Minibinder design against a Nonlabens RelE/ParE family toxin

The binder covers a surface made of the target's N-terminal strand and the helices that follow it, where hydrophobic and aromatic side chains lie among lysines and arginines. The target is a RelE/ParE family toxin of a type II toxin-antitoxin system from Nonlabens sp., possibly one domain of the full protein. All structures and binding effects here are predicted by computation, not measured.

Target sequence: MDYSLNYSRRAIQKSREAYLFYKDHSPKVAQEFKEALKIHRELLLQNPHAFQVSRAPYRELYLGKIPYLIIYSIHSTTISIHSIFHTSKSPSKKPN

Starting binder, 75 residues: MSREEYKEFIRERLKKVFRKFFDFFRRIFGGSGSDPSDELIQEFLNFFVNFWLFSDDDDDEELIEEALRFFLNLF

The two are predicted to dock like this:
């Protein structure tokens, strides 16, 4: 099944903010962040249902050692990337 | 390649990218002058993400950011 990926304006802005933040502190980590986005983009296109459902229909994809997660959903054959969050600022840390 | 030659090379590459998307806009708008459709905007956003993620050169970043800001302010 062929999926397509749609990035929201917010997701692009947040991804660019994170990348530029890392670039200002460590270009190596900035490149690792960008590479993590590329790898996980490919993983989503291959198997978008592989990652944890947080609140249906939303799913969370953690970038591993990079402390960011991607919020996305699936409708038909379209994957919608809604935003990305630093894990210390994610909604899952909301109880207080 | 000198710093100035490199900047001009990048500028020309970005102009080609924008020219392709502008031609796409013109075909979809049909000369109506209306705002672009959400689908066209989404295709443009997806193109930018792909271009950025697969760029292997940090010197593109200023041009990519300026182009993105221009697009978001235009539409």
């Amino acid at each position: 099944m062929d999926y397509s990926l749609n990035y929201s304006r917010r997701a692009i802005q947040k991804s660019r903010e994170a990348y530029l933040f890392y670039k200002d502190h460590s270009p190596k980590v900035a490149q690792e962040f960008k590479e993590a986005l590329k790898i996980h983009r490919e993983l989503l296109l291959q198997n978008p249902h592989a990652f944890q459902v947080s609140r249906a229909p939303y799913r969370e994809l953690y970038l591993g050692k990079i402390p960011y997660l991607i919020i996305y959903s699936i409708h038909s054959t379209t994957i919608s990337i809604h935003s990305i969050f630093h894990t210390s600022k994610s909604p899952s840390k909301k109880p207080n | 390649m000198s710093r100035e030659e490199y900047k001009e090379f990048i500028r020309e590459r970005l102009k080609k990218v924008f020219r392709k998307f502008f031609d796409f806009f013109r075909r979809i708008f049909g000369g109506s002058g209306s705002d672009p459709s959400d689908e066209l905007i989404q295709e443009f956003l997806n193109f930018f993400v792909n271009f950025w993620l697969f760029s292997d050169d940090d010197d593109d970043e200023e041009l990519i950011e300026e182009a993105l800001r221009f697009f978001l302010n235009l539409f």

The starting binder's second helix runs from target L5, N6 and Y7, past I12, to L37 and K38. Its third helix faces target R9, R16 and Y19. Each design is built on the current lead, initially this starting binder, and compared with it. All changes are in the binder.

Design 1. Mutant L53A, D58N, E61T has diminished predicted binding. In the lead, L53 on helix 2 packs against target L37 and K38. On helix 3, D58 grazes target Q31, while E61 forms salt bridges with target R16 and K34 and hydrogen bonds to Y19. The variant cannot be placed reliably on the target. Losing a hydrophobic contact and two negative charges on a basic surface could explain this, and the changes are dropped.

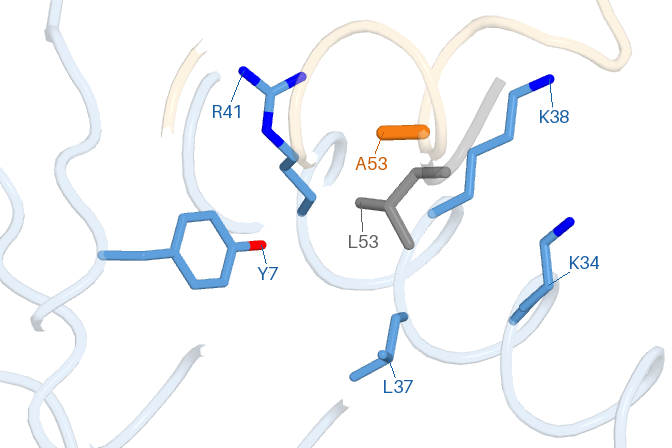
L53A near target L37 and K38, with the old side chain in gray, the new one in orange and target residues in blue. Each close-up shows one of several predicted models, with close polar atoms joined by dashes; the discussion ignores those that don't recur across predictions.

Design 2. N50Q, F54Q, E61H is likely a setback. On helix 2, N50 only brushes target R41, and F54 rests against target K38. Glutamine removes the ring that covers the lysine's carbon chain, and histidine lacks the negative charge of E61. No dependable complex is modelled, so these explanations remain inferences. The lead stays.

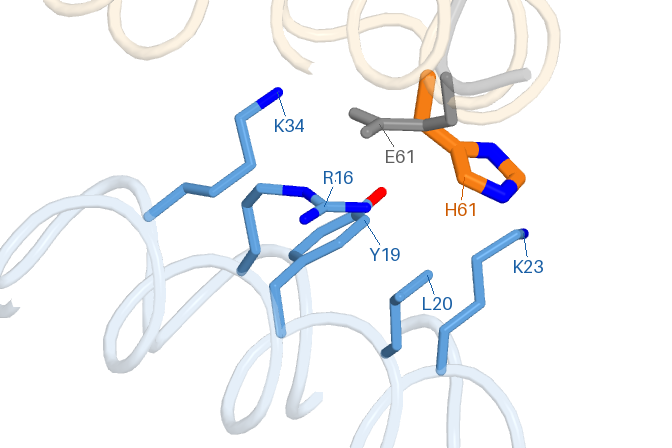
E61H with target R16, Y19, K23 and K34.

Design 3. With the current lead as the baseline, V49W, W52Y, I64E lowers predicted affinity. In the middle of helix 2, V49 sits against target Y7 and I12, and W52 spans target S15, R16, Y19, K34 and L37. I64, on helix 3, just reaches target R16. The variant's position is uncertain. Tryptophan may crowd the valine's space and tyrosine may underfill the tryptophan's, but neither is tested alone. None is kept.

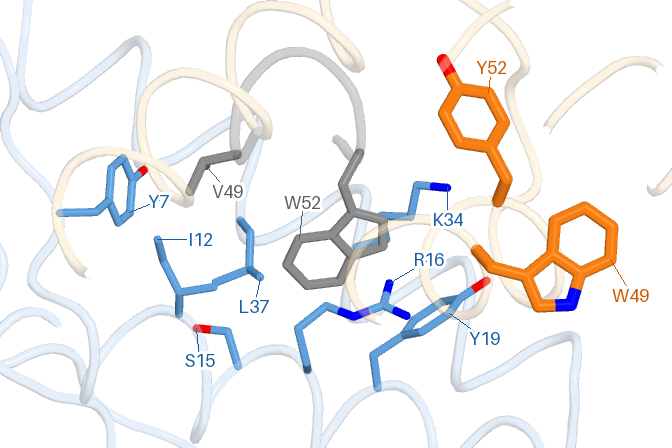
W52Y and V49W, laid onto the earlier design's pose, near target Y7, I12, R16, Y19 and K34.

Design 4. Variant E61N, I64L, L72I is modelled as a compromised binder. All three changes lie on helix 3. Two are conservative hydrophobic swaps, at I64 beside target R16 and at L72 against target R9. Asparagine cannot make the salt bridges of E61, which makes it a plausible cause, though there is no trustworthy pose to check. The lead is unchanged.

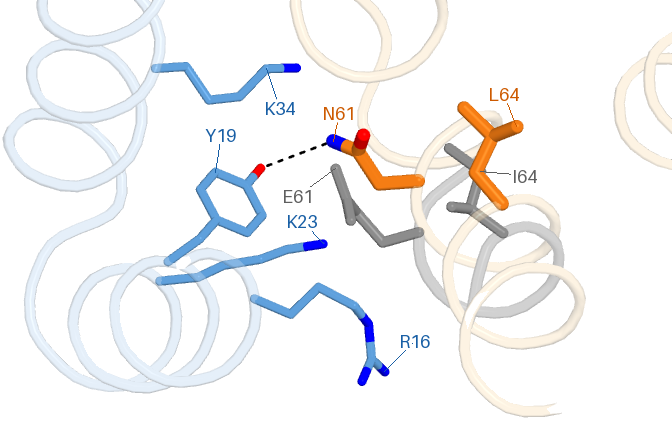
E61N and I64L with target R16, Y19, K23 and K34.

Design 5. Mutant N50Q, E61D, L72W shows weaker predicted binding. Aspartate keeps the charge at binder position 61 with a shorter reach, tryptophan adds bulk beside target R9, and glutamine stays neutral near target R41. Again no convincing pose emerges. Keeping that charge is not enough in this combination, which is set aside.

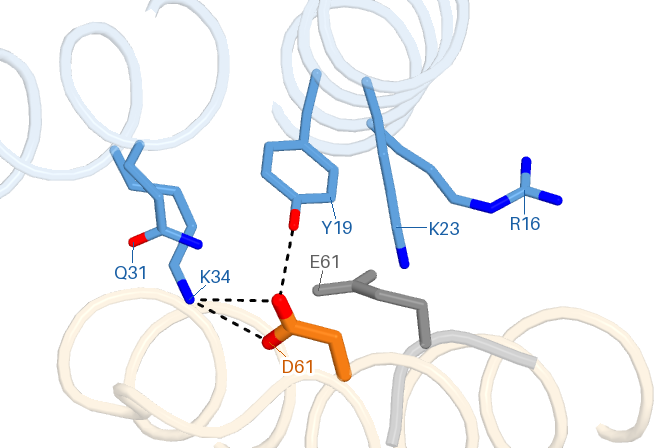
E61D with target R16, Y19, K23 and K34.

Design 6. N50E, L68Y, L72E is likely a large improvement. Where N50 hardly met target R41, E50 packs against it and forms a salt bridge. On helix 3, L68 only skimmed target I12, whereas Y68 packs on both I12 and R16. E72 trades leucine's packing on target R9 for light contact with R9 and Q13. Elsewhere, binder S55 gains a hydrogen bond to target K34, and binder D57 gains them to target Y19 and Q31. Binder E61 lets go of target Y19, and binder L45 of target R9. Better charge pairing and broader packing probably help, though no single change can take the credit. This becomes the current lead.

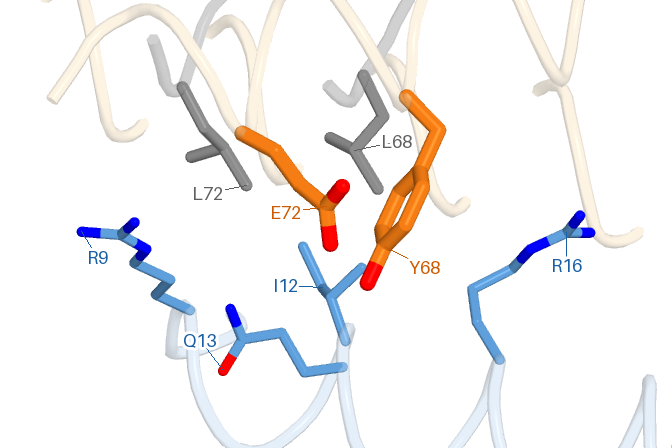
L68Y and L72E with target R9, I12, Q13 and R16.

Design 7. Relative to the current lead, F75D keeps predicted affinity about at baseline. F75, the binder's last residue, packs on target R9. Aspartate makes only slight contact, while binder F71 gains a backbone hydrogen bond to R9. The terminal ring seems dispensable, or its loss is offset, and the lead retains F75.

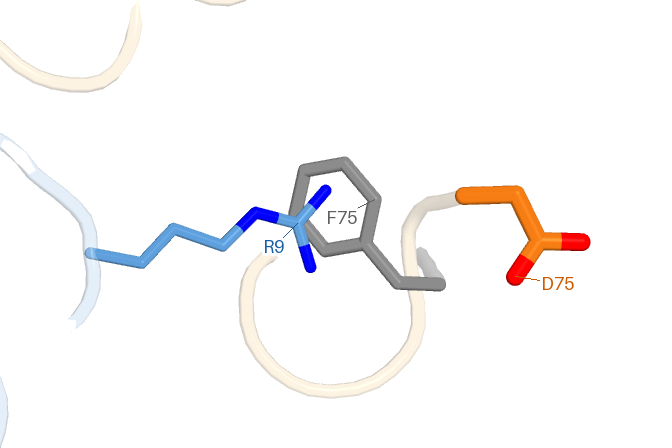
F75D beside target R9.

Design 8. Variant E50R, L53F, E72Q is predicted to be a severely compromised binder. Arginine replaces the partner of target R41 with a like charge. Phenylalanine adds bulk where L53 meets target L37 and K38, and glutamine removes a negative charge near target R9. Repulsion from R41 is a reasonable suspect, but the complex is too uncertain to show it. The changes are discarded.

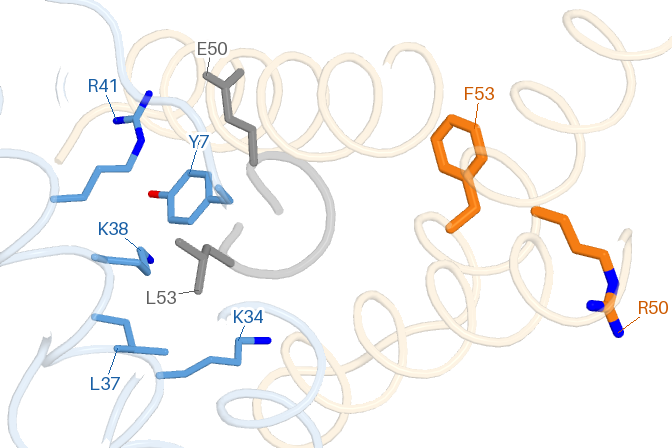
E50R and L53F, laid onto the earlier design's pose, near target L37, K38 and R41.

Design 9. Mutant Y68F has reduced predicted binding. Phenylalanine packs on target I12 and R16 just as tyrosine does, and the only contact lost is a hydrogen bond elsewhere, from binder D57 to target Q31. The hydroxyl appears to matter, although the local contacts do not show why. Y68 stays.

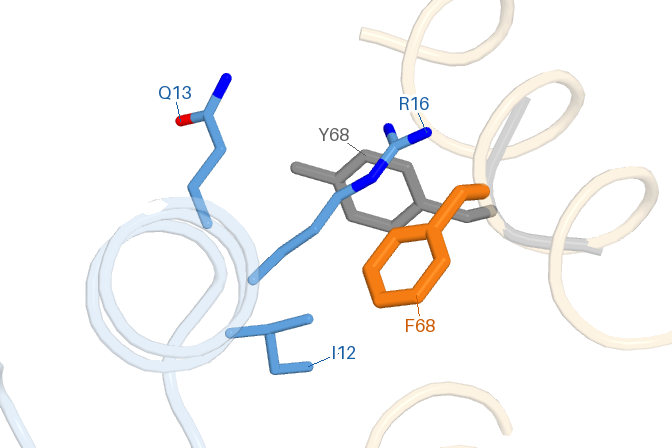
Y68F with target I12, Q13 and R16.

Design 10. L45M is likely an improvement. In the lead, this helix 2 leucine packs only on target I12, whereas methionine reaches both I12 and R9. Its longer, flexible chain may lie more easily along the arginine's nonpolar stem. The M45 design becomes the current lead.

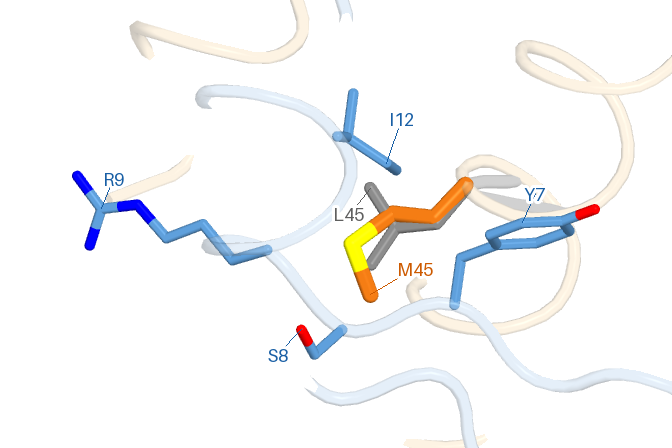
L45M with target Y7, S8, R9 and I12.

Design 11. Against the current lead, W52F, D57N, F75L sharply lowers predicted affinity. F52 keeps its contacts with target Y19 and K34 but no longer reaches S15, R16 or L37. D57, on helix 3, hydrogen bonds to target Y19 and Q31 and pairs with K34, while N57 holds no stable contact. L75 still packs on target R9. A new salt bridge from binder D58 to target K23 apparently cannot make up for the losses, and the lead stands.

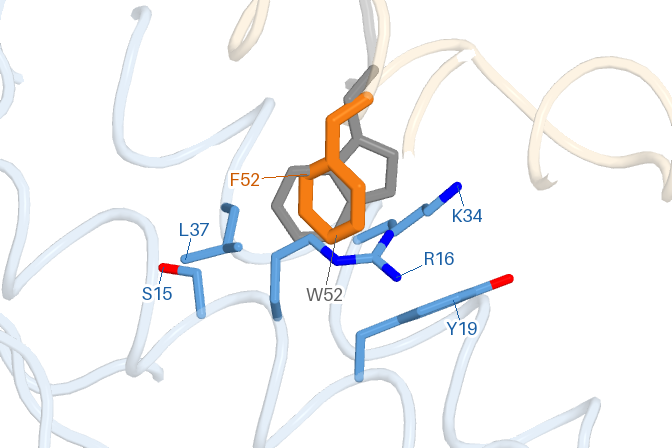
W52F with target S15, R16, Y19, K34 and L37.

Design 12. Variant L53H, E61H, F75A is modelled as a much poorer binder. Histidine puts a polar ring where L53 packs on target L37 and K38. E61, which in this lead pairs with target K23, loses its charge, and A75 offers target R9 little surface. No reliable pose is found, so the causes cannot be separated. Nothing carries forward.

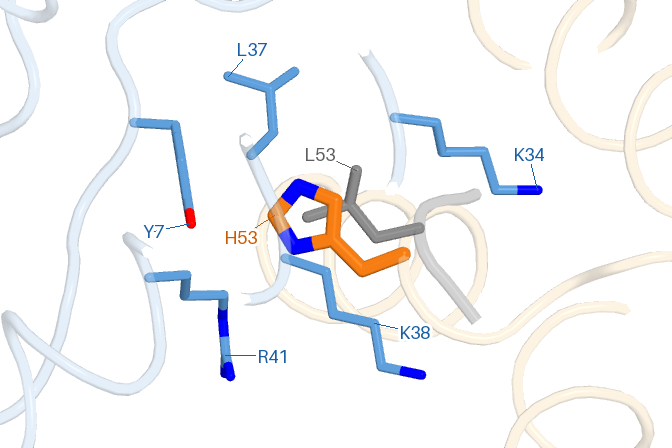
L53H with target L37, K38 and R41.

Design 13. Mutant V49D, L53Q, F75Q has greatly diminished predicted binding. Three hydrophobic contacts turn polar: V49 against target Y7 and I12, L53 against target L37 and K38, and F75 against target R9. The variant finds no well-defined position. Since design 7 tolerates a polar terminus, the two helix 2 changes are the likelier causes, as burying polar groups is costly. The lead is kept.

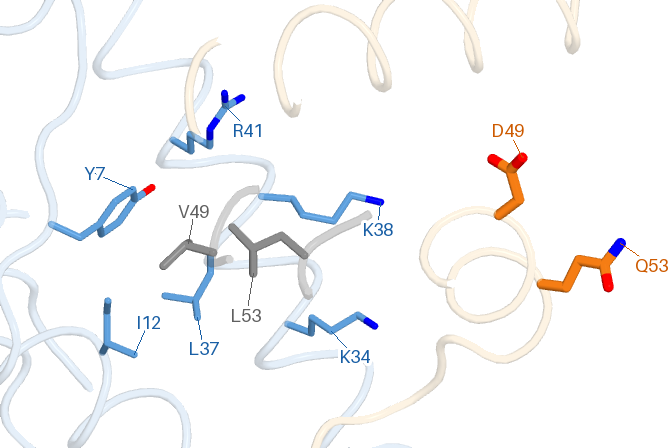
L53Q and V49D, laid onto the earlier design's pose, near target Y7, I12, L37 and K38.

Design 14. M45L, F48Q, V49A is likely a major setback. L45 still touches target R9 and I12, and A49 still touches target Y7 and I12, with binder N46 and E50 gaining contacts to Y7. However, F48 on helix 2 packs on target I12 and R16, while Q48 only grazes I12. Binder F71 also loses its packing on target R9 and I12. A loosened aromatic cluster around I12 may be responsible, along with undoing design 10. This combination is dropped.

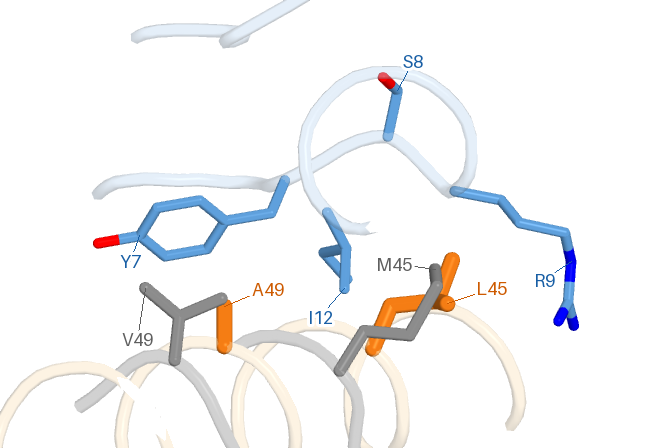
M45L and V49A with target Y7, S8, R9 and I12.

Design 15. With the current lead as the baseline, W52F alone greatly lowers predicted affinity. As in design 11, the smaller ring retains target Y19 and K34 but gives up S15, R16 and L37. Binder F71 also comes off target I12. This one change is enough for a large drop, suggesting that the full indole is needed to span the site. W52 stays.

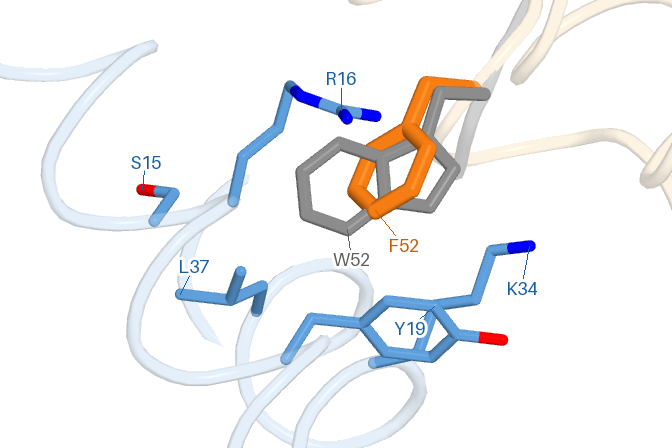
W52F among target S15, R16, Y19, K34 and L37.

Design 16. Variant F54Y is predicted to be about equivalent to the current lead. Tyrosine keeps the packing on target K38 and adds a hydrogen bond to target E42, while binder E50 gains packing on target R41. The new bond may merely replace one made with water. The lead keeps F54.

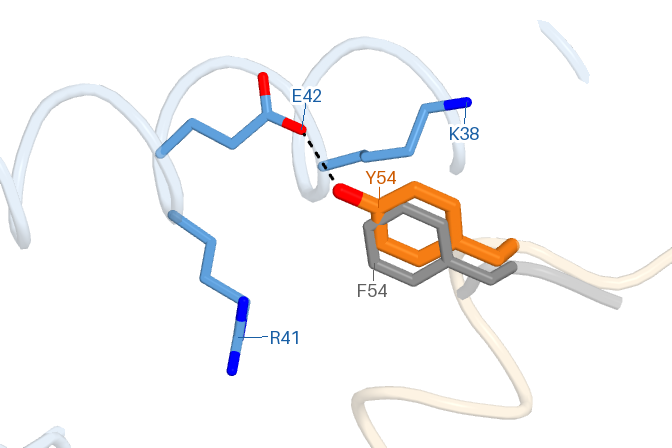
F54Y with target K38, R41 and E42.

Design 17. Mutant K7E, I28V, V49A shows enhanced predicted binding. On helix 1, binder K7 has no lasting target contact, whereas E7 forms a salt bridge with target K38, albeit near the like-charged target E35. Binder position 28 stays off the interface. A49 retains valine's contacts with target Y7 and I12. As in design 14, binder N46 and E50 gain packing on target Y7, and E50 hydrogen bonds to it, perhaps because alanine leaves room. Binder S55 loses its backbone hydrogen bond to target K34, and binder Y68 loses target I12. The gain cannot be assigned to one change, and all three are kept.

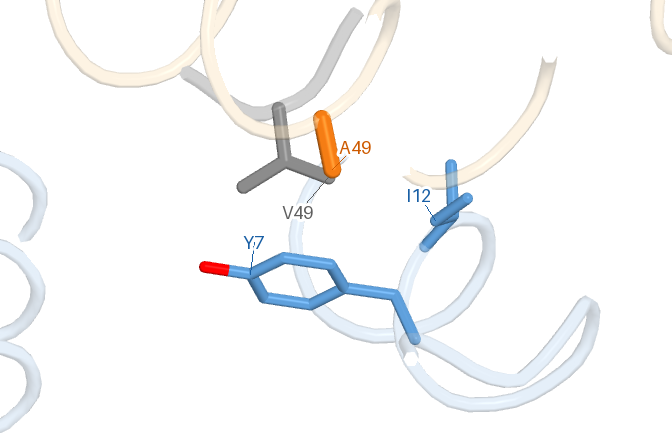
V49A with target Y7 and I12.

Design 17 is the best overall, with a confidently modelled interface and far better predicted binding than the start. It carries K7E, I28V, L45M, V49A, N50E, L68Y and L72E.

Final binder: MSREEYEEFIRERLKKVFRKFFDFFRRVFGGSGSDPSDELIQEFMNFFAEFWLFSDDDDDEELIEEAYRFFENLF

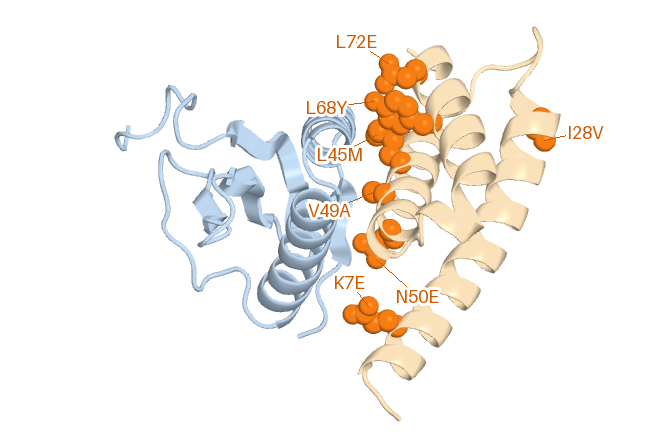
The final complex, with the target in pale blue, the binder in pale orange and side chains that differ from the start as orange spheres.

The predictions favor a hydrophobic center on helix 2, bordered by acidic residues. Single changes support tryptophan at binder position 52, reaching from target R16 and Y19 to L37, methionine at 45 against target R9 and I12, and tyrosine at 68 against target R16. Combined changes suggest keeping F48 on target I12, a small nonpolar residue at 49 by target Y7, and L53 on target L37 and K38. Binder Q42 and N46 hydrogen bond to the backbone of the target's strand, though neither is varied here.

Around that center, the favored design pairs binder E50 with target R41, D57 with target K23 and K34, E65 with target R16, and E7 with target K38. Binder position 54 accepts either phenylalanine or tyrosine, and 75 tolerates aspartate. The predictions argue against a smaller ring at 52 or removing the hydroxyl at 68. Less directly, they disfavor polar residues at 48, 49 and 53, extra bulk at 49 or 53, loss of the acids at 57 and 61, and a positive charge facing target R41.